Nanobody design against a cyclase from the PVC group

A lysine stands out from a helix of this target, a cyclase from the PVC group, offering a charged tip on a long, greasy stem. Near it lie leucines, a methionine, a proline-rich loop and a strand. All structures and binding outcomes here are computational predictions, not measurements.

Target sequence, possibly one domain of the protein: MPHLLVHHKVKDFPTWKAGYDDHKHARDAAGLKELHLLQGAEDPNDVVLLFAAEDLGKMREFLGSDDLKDTMARLGVVPPPLLVELA

Starting nanobody: QVQLQESGGGLVQAGGSLKLSCTASGLKFSNYNTGWFRQIARKKREFVASISWFDDSTNYLDSVKGRFIISRDDAKNTLYLQMNSLKPEDTAVYYCAAQPPWYPPFSPETALYWGQGTQVTVSS

Computed backbone of the complex, before any changes:
Amino acid sequence: MPHLLVHHKVKDFPTWKAGYDDHKHARDAAGLKELHLLQGAEDPNDVVLLFAAEDLGKMREFLGSDDLKDTMARLGVVPPPLLVELA
Amino acid sequence: QVQLQESGGGLVQAGGSLKLSCTASGLKFSNYNTGWFRQIARKKREFVASISWFDDSTNYLDSVKGRFIISRDDAKNTLYLQMNSLKPEDTAVYYCAAQPPWYPPFSPETALYWGQGTQVTVSS
Repeated sequence: MPHLLVHHKVKDFPTWKAGYDDHKHARDAAGLKELHLLQGAEDPNDVVLLFAAEDLGKMREFLGSDDLKDTMARLGVVPPPLLVELA
Repeated sequence: QVQLQESGGGLVQAGGSLKLSCTASGLKFSNYNTGWFRQIARKKREFVASISWFDDSTNYLDSVKGRFIISRDDAKNTLYLQMNSLKPEDTAVYYCAAQPPWYPPFSPETALYWGQGTQVTVSS
């Protein structure tokens, strides 16, 4: 099953987490299931996510969407986010 | 199907200007890492300029910084390279390229979509 690794820093984890949770409907529509949400041991604003990706086509459409780009910017993701499609 | 198509190359005198264009179908440039690369004869393709998918920040090869300007028109889904104060060493085939945001750093080795190239020749 394909997976998606996401790594980025955020300006403020509690603010980001609230918006991330509010955005779950978009991830669900893209077939992304959260397996792990982790914070850096030395920096709680350093965020790593692992998703199972049930539909590569929907995932890629979501990753290239205005919705995700605008949401990451609005929620204080520090550029650049790293998105990695995994087997 | 993704297609990128460059235009605007040609012959120009040193000190002159050209504006390259690249139109895309099958992807939205504003959501991809996009840029220009060039191939000088018998050398590997080298990075020229890029626009980041995330925040639209731009990067330039040091030797073109201040002379070249990358830009994008989202309504036309078109990427541009304004080349000013051209020098003979800018002579190359120029390629438009795009990289999906879920791929590694934007480079000649990692860019997924390429145009056909357009020749720019700068005479002294």

Residues are numbered sequentially along each chain, not by an antibody scheme. Initially, the binder's CDR1 loop meets the target's Gly64, Asp66 and that lysine, Lys69. Its CDR2 covers the surface from Lys69 to Leu83, and Trp102 in CDR3 lies against the target's Arg60, Leu63 and Leu83. Each step mutates the binder and is compared with the incumbent, the best design so far.

Q: What happens with D55R + D56E in CDR2?

A: Predicted binding is essentially unchanged, so the starting design stays. Arg55 rests against the target's Pro79 as Asp55 did, but brings positive charge near the target's Lys11. Glu56 loses Asp56's faint touch on Lys69. The binder's Trp53 and Trp102 add contacts with the target's Met72 and Glu85, respectively, without net benefit.

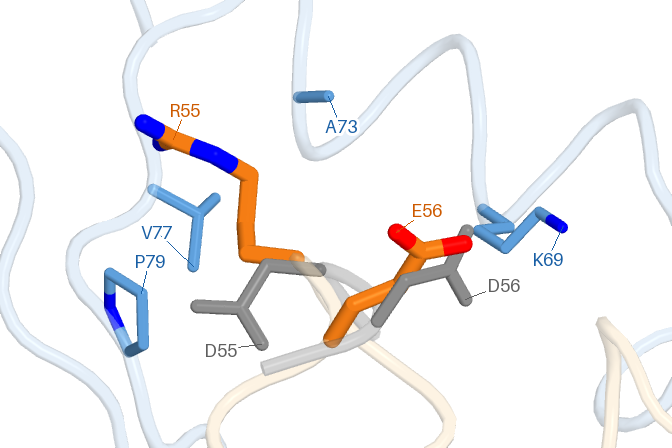
D55R + D56E near the target's Lys69, Ala73, Val77 and Pro79, with old side chains gray, new ones orange and target residues blue. Here and below, any dashes link polar atoms that lie close in one sampled model; only those that persist from model to model count as bonds in the text.

Q: How does P101L + P108V, in CDR3, compare?

A: It ranks about level and is not kept. Pro101 only grazes the target's Leu63 and Leu83, whereas Leu101 settles against Leu63. Position 108 has no lasting contact either way. An added hydrophobic contact does not guarantee a gain.

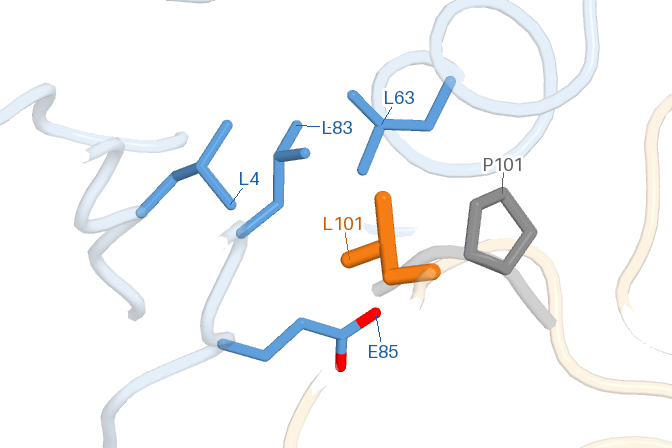
P101L beside the target's Leu63, Leu83 and Glu85.

Q: What about K28D + W102E, in CDR1 and CDR3?

A: This is a poorer predicted binder, with no reliable placement on the target. In the incumbent, Lys28 forms a salt bridge with the target's Asp66, and Trp102 covers Arg60, Leu63 and Leu83. Aspartate could repel Asp66, and glutamate suits leucines poorly, so either mutation might be responsible.

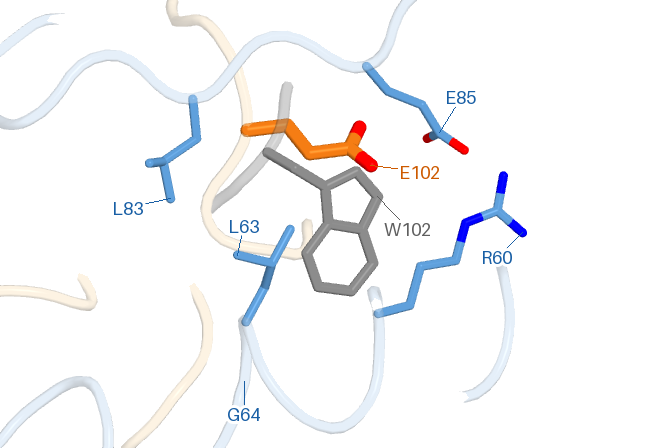
W102E with the target's Arg60, Leu63, Leu83 and Glu85.

Q: What does Y103L do in CDR3?

A: Predicted binding is greatly improved, and this becomes the incumbent. Tyrosine and leucine alike merely brush the target's Leu83. The difference appears next door, where the binder's Trp102 now lies against the target's Glu85 and forms a backbone-to-backbone hydrogen bond with it. The smaller neighbour may let the loop settle onto that strand.

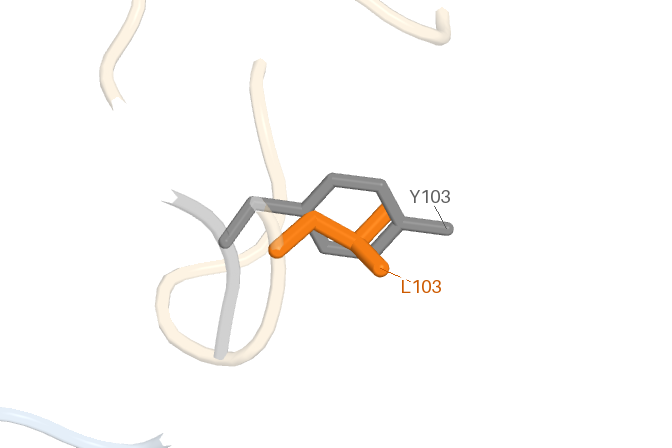
Y103L, with no target residue near enough to be drawn.

Q: Where does N31G + P101I, in CDR1 and CDR3, rank?

A: It ranks higher, and both mutations carry forward. Gly31 gives up Asn31's hydrogen bonds to the target's Gly64 backbone and Asp66. Ile101 keeps the contact with Leu83 that Pro101 has in the incumbent, and adds Leu63.

Elsewhere in the binder, Asp56 gains a salt bridge with the target's Lys69, while Ser30 loses its hydrogen bond to that lysine. Trp53 trades the target's Leu83 for Gly64, and Phe54 trades Pro79 for Leu83. The interface seems to reseat, though neither mutation can be credited separately.

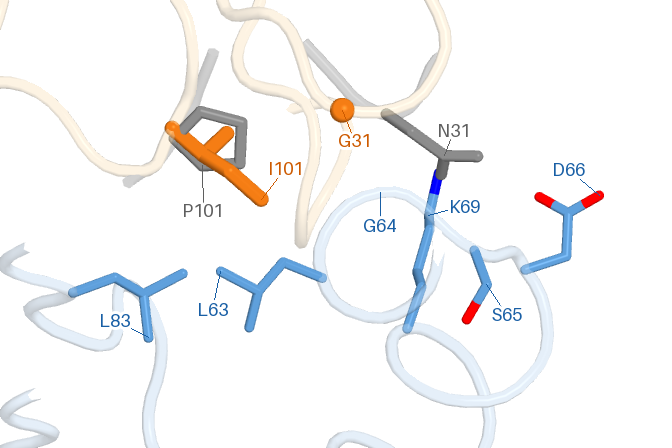
N31G + P101I with the target's Leu63, Gly64, Asp66 and Leu83.

Q: How does G31K + N33D fare in CDR1?

A: It is a much poorer predicted binder and is dropped. Lys31, like glycine, only skims the target's Gly64, and position 33 stays out of contact. Amid several shifts, the binder's Trp53 leaves Gly64, and Phe54 leaves Lys69 and Leu83. The new charges find no target partners and may unsettle CDR2.

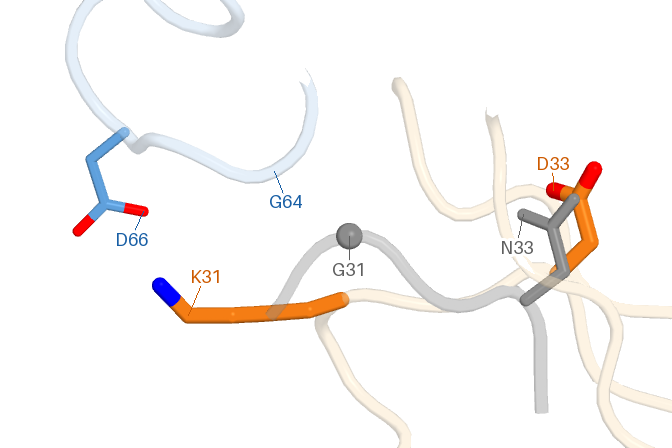
G31K + N33D near the target's Gly64 and Asp66.

Q: What follows from D55F + T110S, in CDR2 and CDR3?

A: Predicted binding is improved, giving a new incumbent. Asp55 reaches only the target's Pro79, but Phe55 spreads across Met72, Ala73, Val77, Pro79 and Pro81, a nonpolar patch well suited to an aromatic ring. The binder's Phe54 adds the target's Leu68, Trp102 regains its backbone bond with Glu85, and Ile101 releases Leu83. Position 110 makes no persistent contact, so Phe55 is the likelier cause, although the pair is not separated.

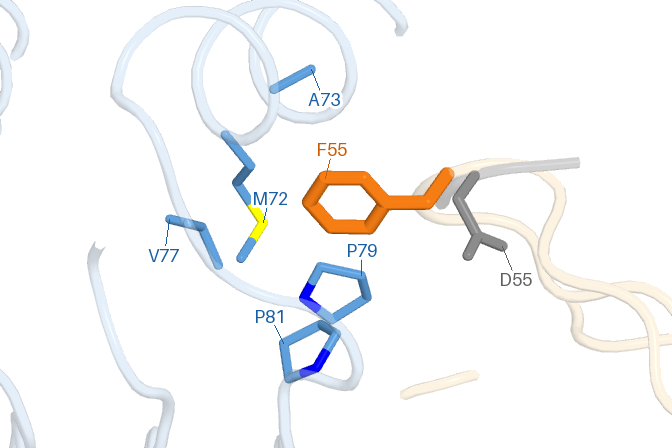
D55F with the target's Met72, Ala73, Val77, Pro79 and Pro81.

Q: And F55V + L103I, in CDR2 and CDR3?

A: The pair ranks far lower and is set aside. Val55 retains only the target's Pro79 from the patch that phenylalanine covers. Ile103, like leucine, hardly meets Leu83. The binder's Ile101 picks up the target's Leu83, and Pro104 picks up Leu82 and Val84, apparently without compensating.

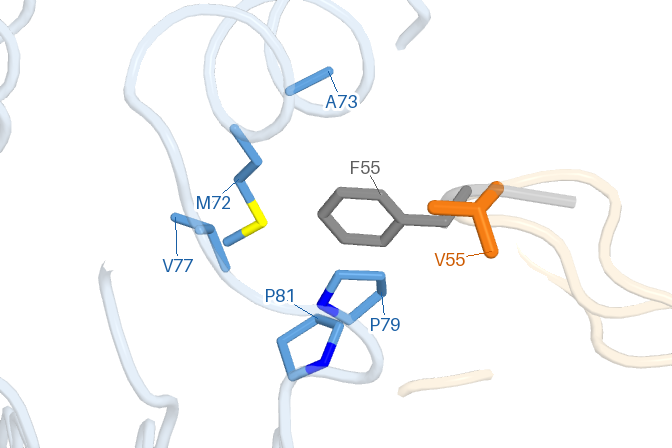
F55V with the target's Met72, Val77, Pro79 and Pro81.

Q: What is the effect of I101G in CDR3?

A: Predicted binding is sharply reduced, and the binder has no dependable position on the target. Glycine removes the side chain that rests against the target's Leu63. It also frees the backbone, which may loosen the loop that presents Trp102. Ile101 stays.

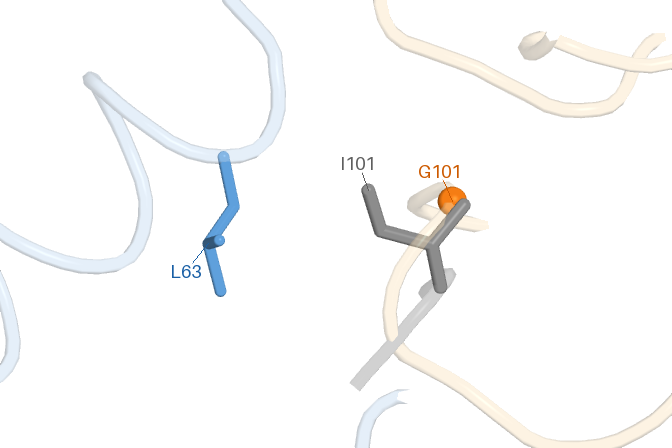
I101G beside the target's Leu63.

Q: How does F55M + S57P, in CDR2, compare?

A: It ranks far below the incumbent. Met55 holds only the target's Pro79, which Pro57 grazes just as serine does. The binder's Trp53 shifts from Gly64 toward Met72 and Pro81, and Phe54 loses Leu68 and Leu83. A flexible methionine may be no substitute for a flat ring, though proline could also distort the loop.

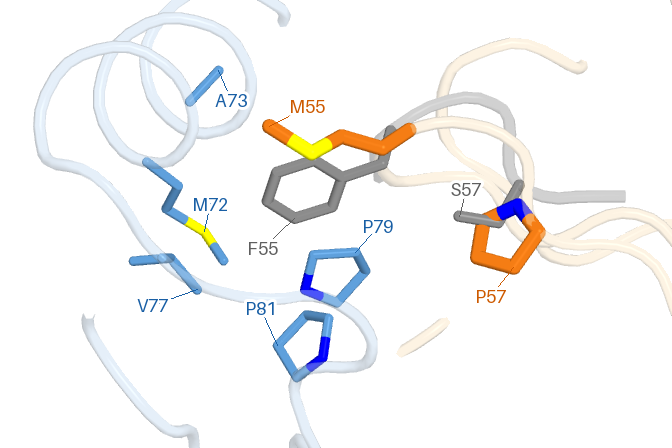
F55M + S57P with the target's Met72, Val77, Pro79 and Pro81.

Q: What does F55V do by itself?

A: It makes a much poorer predicted binder. Valine touches the target's Ala73 and Pro79 but abandons Met72, Val77 and Pro81. So this CDR2 mutation is enough for a large loss without L103I. Being hydrophobic seems insufficient here, since the side chain also has to span the patch.

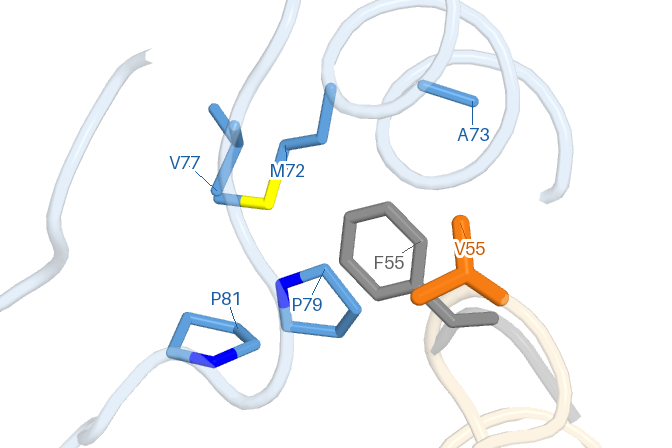
F55V with the target's Met72, Ala73, Val77, Pro79 and Pro81.

Q: What happens with G31V + F54Y, in CDR1 and CDR2?

A: Predicted binding is greatly reduced, and no trustworthy complex emerges. In the incumbent, Gly31 skims the target's Gly64, while Phe54 sits among Leu68, Lys69, Met72, Pro81 and Leu83. Valine might crowd the helix, or tyrosine might push a hydroxyl into greasy surroundings. This step cannot tell which.

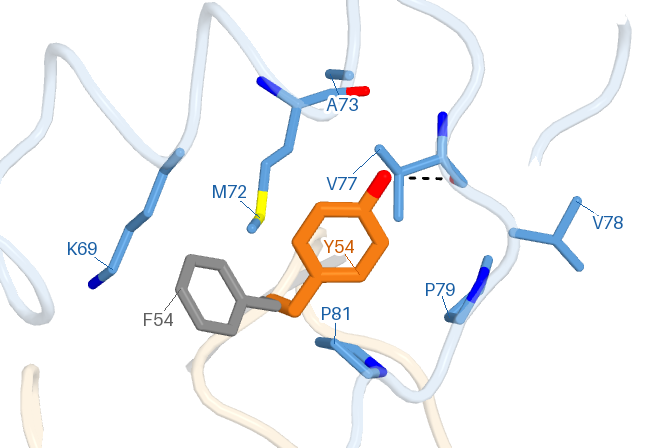
F54Y with the target's Lys69, Met72 and Pro81.

Q: Where does S57L + I101F, in CDR2 and CDR3, rank?

A: Far lower, so neither is kept. Leu57 turns serine's faint touch into contact with the target's Pro79 and Pro80, and Phe101 adds Leu83 to Leu63. But the binder's Trp102 loses both Leu63 and its backbone bond with Glu85. The bulkier ring may be displacing its neighbour, although Leu57 could contribute.

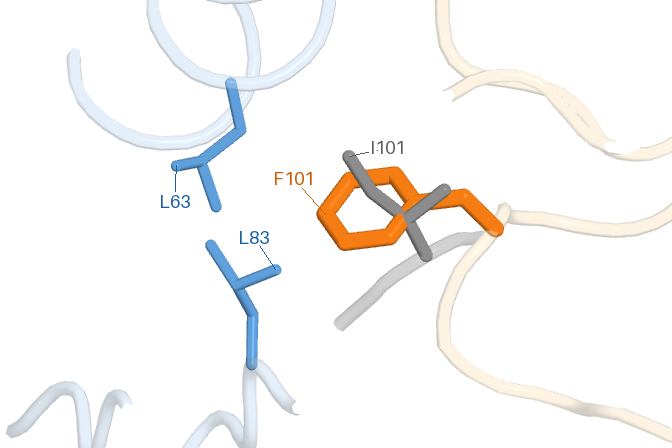
I101F beside the target's Leu63 and Leu83.

Q: What about S30D + F54L, in CDR1 and CDR2?

A: Predicted binding is about the same, and the incumbent stands. Ser30 just brushes the target's Gly64, whereas Asp30 sits near the similarly charged Asp66. Leu54 keeps Lys69, Met72 and Pro81 but lets go of Leu68 and Leu83. Both changes look unfavourable, so the contacts do not explain the tie.

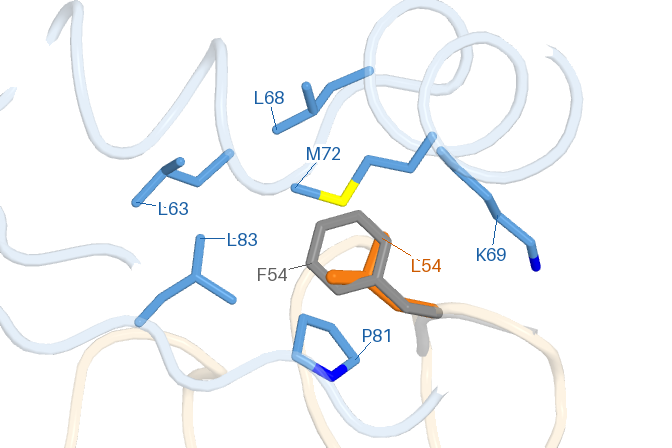
F54L with the target's Leu68, Lys69, Met72, Pro81 and Leu83.

Q: How does F54W + W102Y, in CDR2 and CDR3, fare?

A: This is a far poorer predicted binder. Trp54 meets the same target residues as phenylalanine, and Tyr102 preserves the contacts with Arg60, Leu63 and Glu85, backbone bond included. The binder's Phe55 does slip off the target's Pro81, but the contacts account for little of so large a drop.

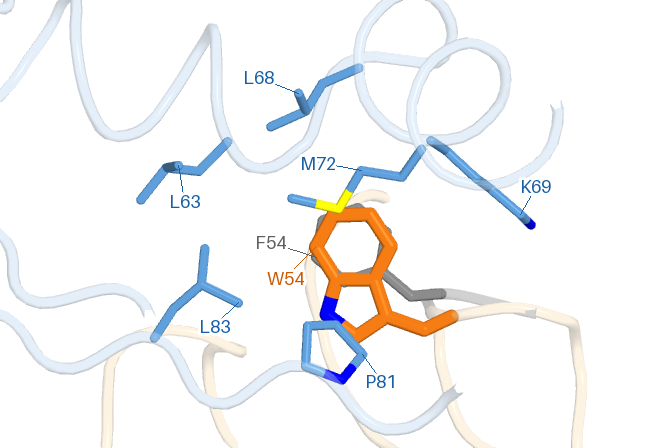
F54W with the target's Leu68, Lys69, Met72, Pro81 and Leu83.

Q: What comes of F55S + W102F, in CDR2 and CDR3?

A: The design ranks much lower, and its placement is uncertain. Serine is small and polar for the target's patch between Met72 and Pro81. Phenylalanine offers less surface than tryptophan to Arg60, Leu63 and Glu85. Both anchors shrink together, so their shares of the loss are unknown.

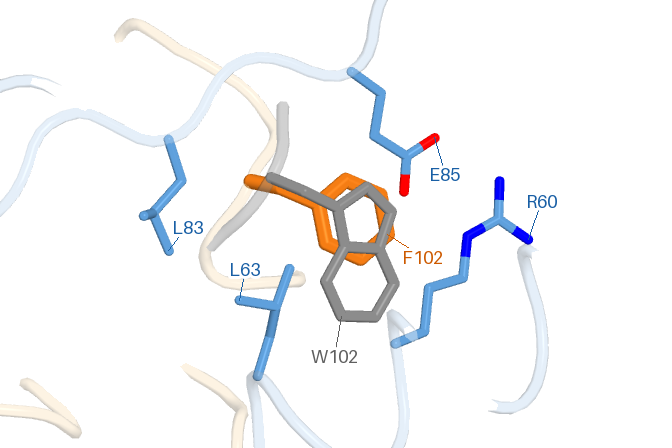
W102F with the target's Arg60, Leu63 and Glu85.

Q: And G31T + D56S, in CDR1 and CDR2?

A: Predicted binding is heavily reduced, with no convincing docked arrangement. Serine cannot reproduce Asp56's salt bridge with the target's Lys69, and threonine adds a branched side chain where glycine approaches Gly64. Either could matter, and neither is retained.

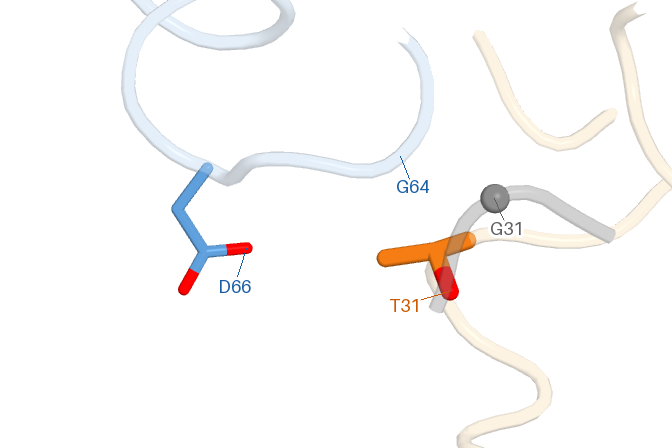
G31T near the target's Gly64 and Asp66.

Q: What does W102K do in CDR3?

A: It ranks far lower. Lysine only grazes the target's Leu83, losing tryptophan's contacts with Arg60, Leu63 and Glu85 and the backbone bond. The binder's Arg72 also ends up near the target's Lys69, positive beside positive. This single mutation suggests that the site needs a broad ring, which a possible charge pairing with Glu85 does not replace.

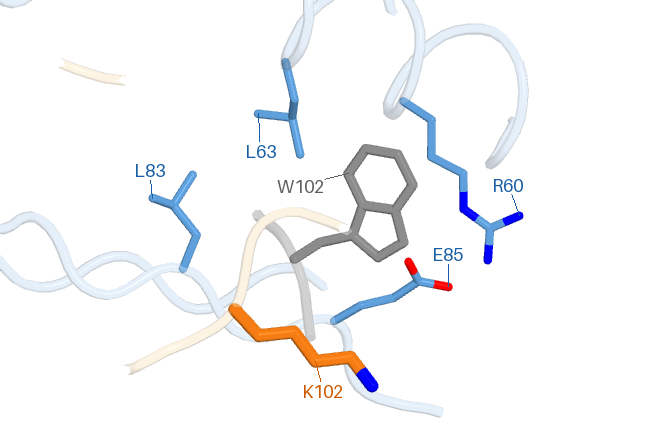
W102K with the target's Arg60, Leu63, Leu83 and Glu85.

The best design overall carries N31G + D55F + P101I + Y103L + T110S. It is a far better predicted binder than the start, and its interface is modelled with confidence.

Final nanobody: QVQLQESGGGLVQAGGSLKLSCTASGLKFSGYNTGWFRQIARKKREFVASISWFFDSTNYLDSVKGRFIISRDDAKNTLYLQMNSLKPEDTAVYYCAAQPIWLPPFSPESALYWGQGTQVTVSS

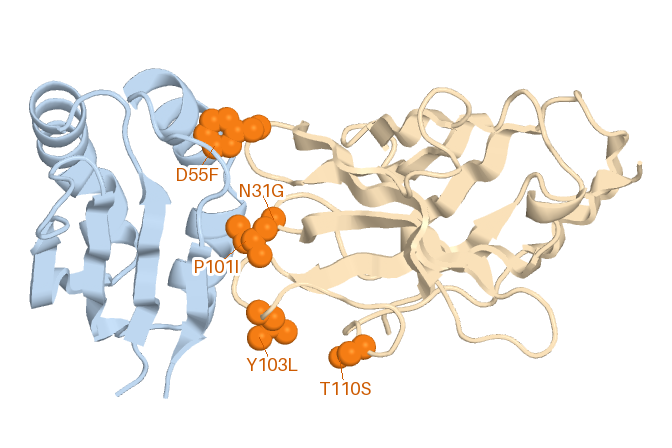
The whole final complex, with the target pale blue, the binder pale orange and side chains that differ from the start as orange spheres.

For this target, the predictions favour hydrophobic anchors in CDR2 and CDR3, supported by polar bonds. In CDR2, Phe55 spans the target's nonpolar patch from Met72 to Pro81. Position 54 suits phenylalanine beside Leu68 and Leu83, though leucine is tolerated in one pairing. The binder's Trp53 hydrogen-bonds to the target's Leu63 backbone and to Lys69, while acidic Asp56 pairs with that lysine's tip.

In CDR3, they favour a medium aliphatic side chain at 101 against the target's Leu63, tryptophan at 102 across Arg60, Leu63 and Glu85, and leucine over tyrosine at 103. Glycine looks safest at 31, although it is never changed alone.

The predictions argue against valine at 55, glycine at 101 and lysine at 102, each costly by itself. Paired mutations also warn, less conclusively, against other replacements for Phe55 or Trp102, larger rings at 54 and an aromatic at 101. Extra contacts offer little when they come at the expense of these anchors.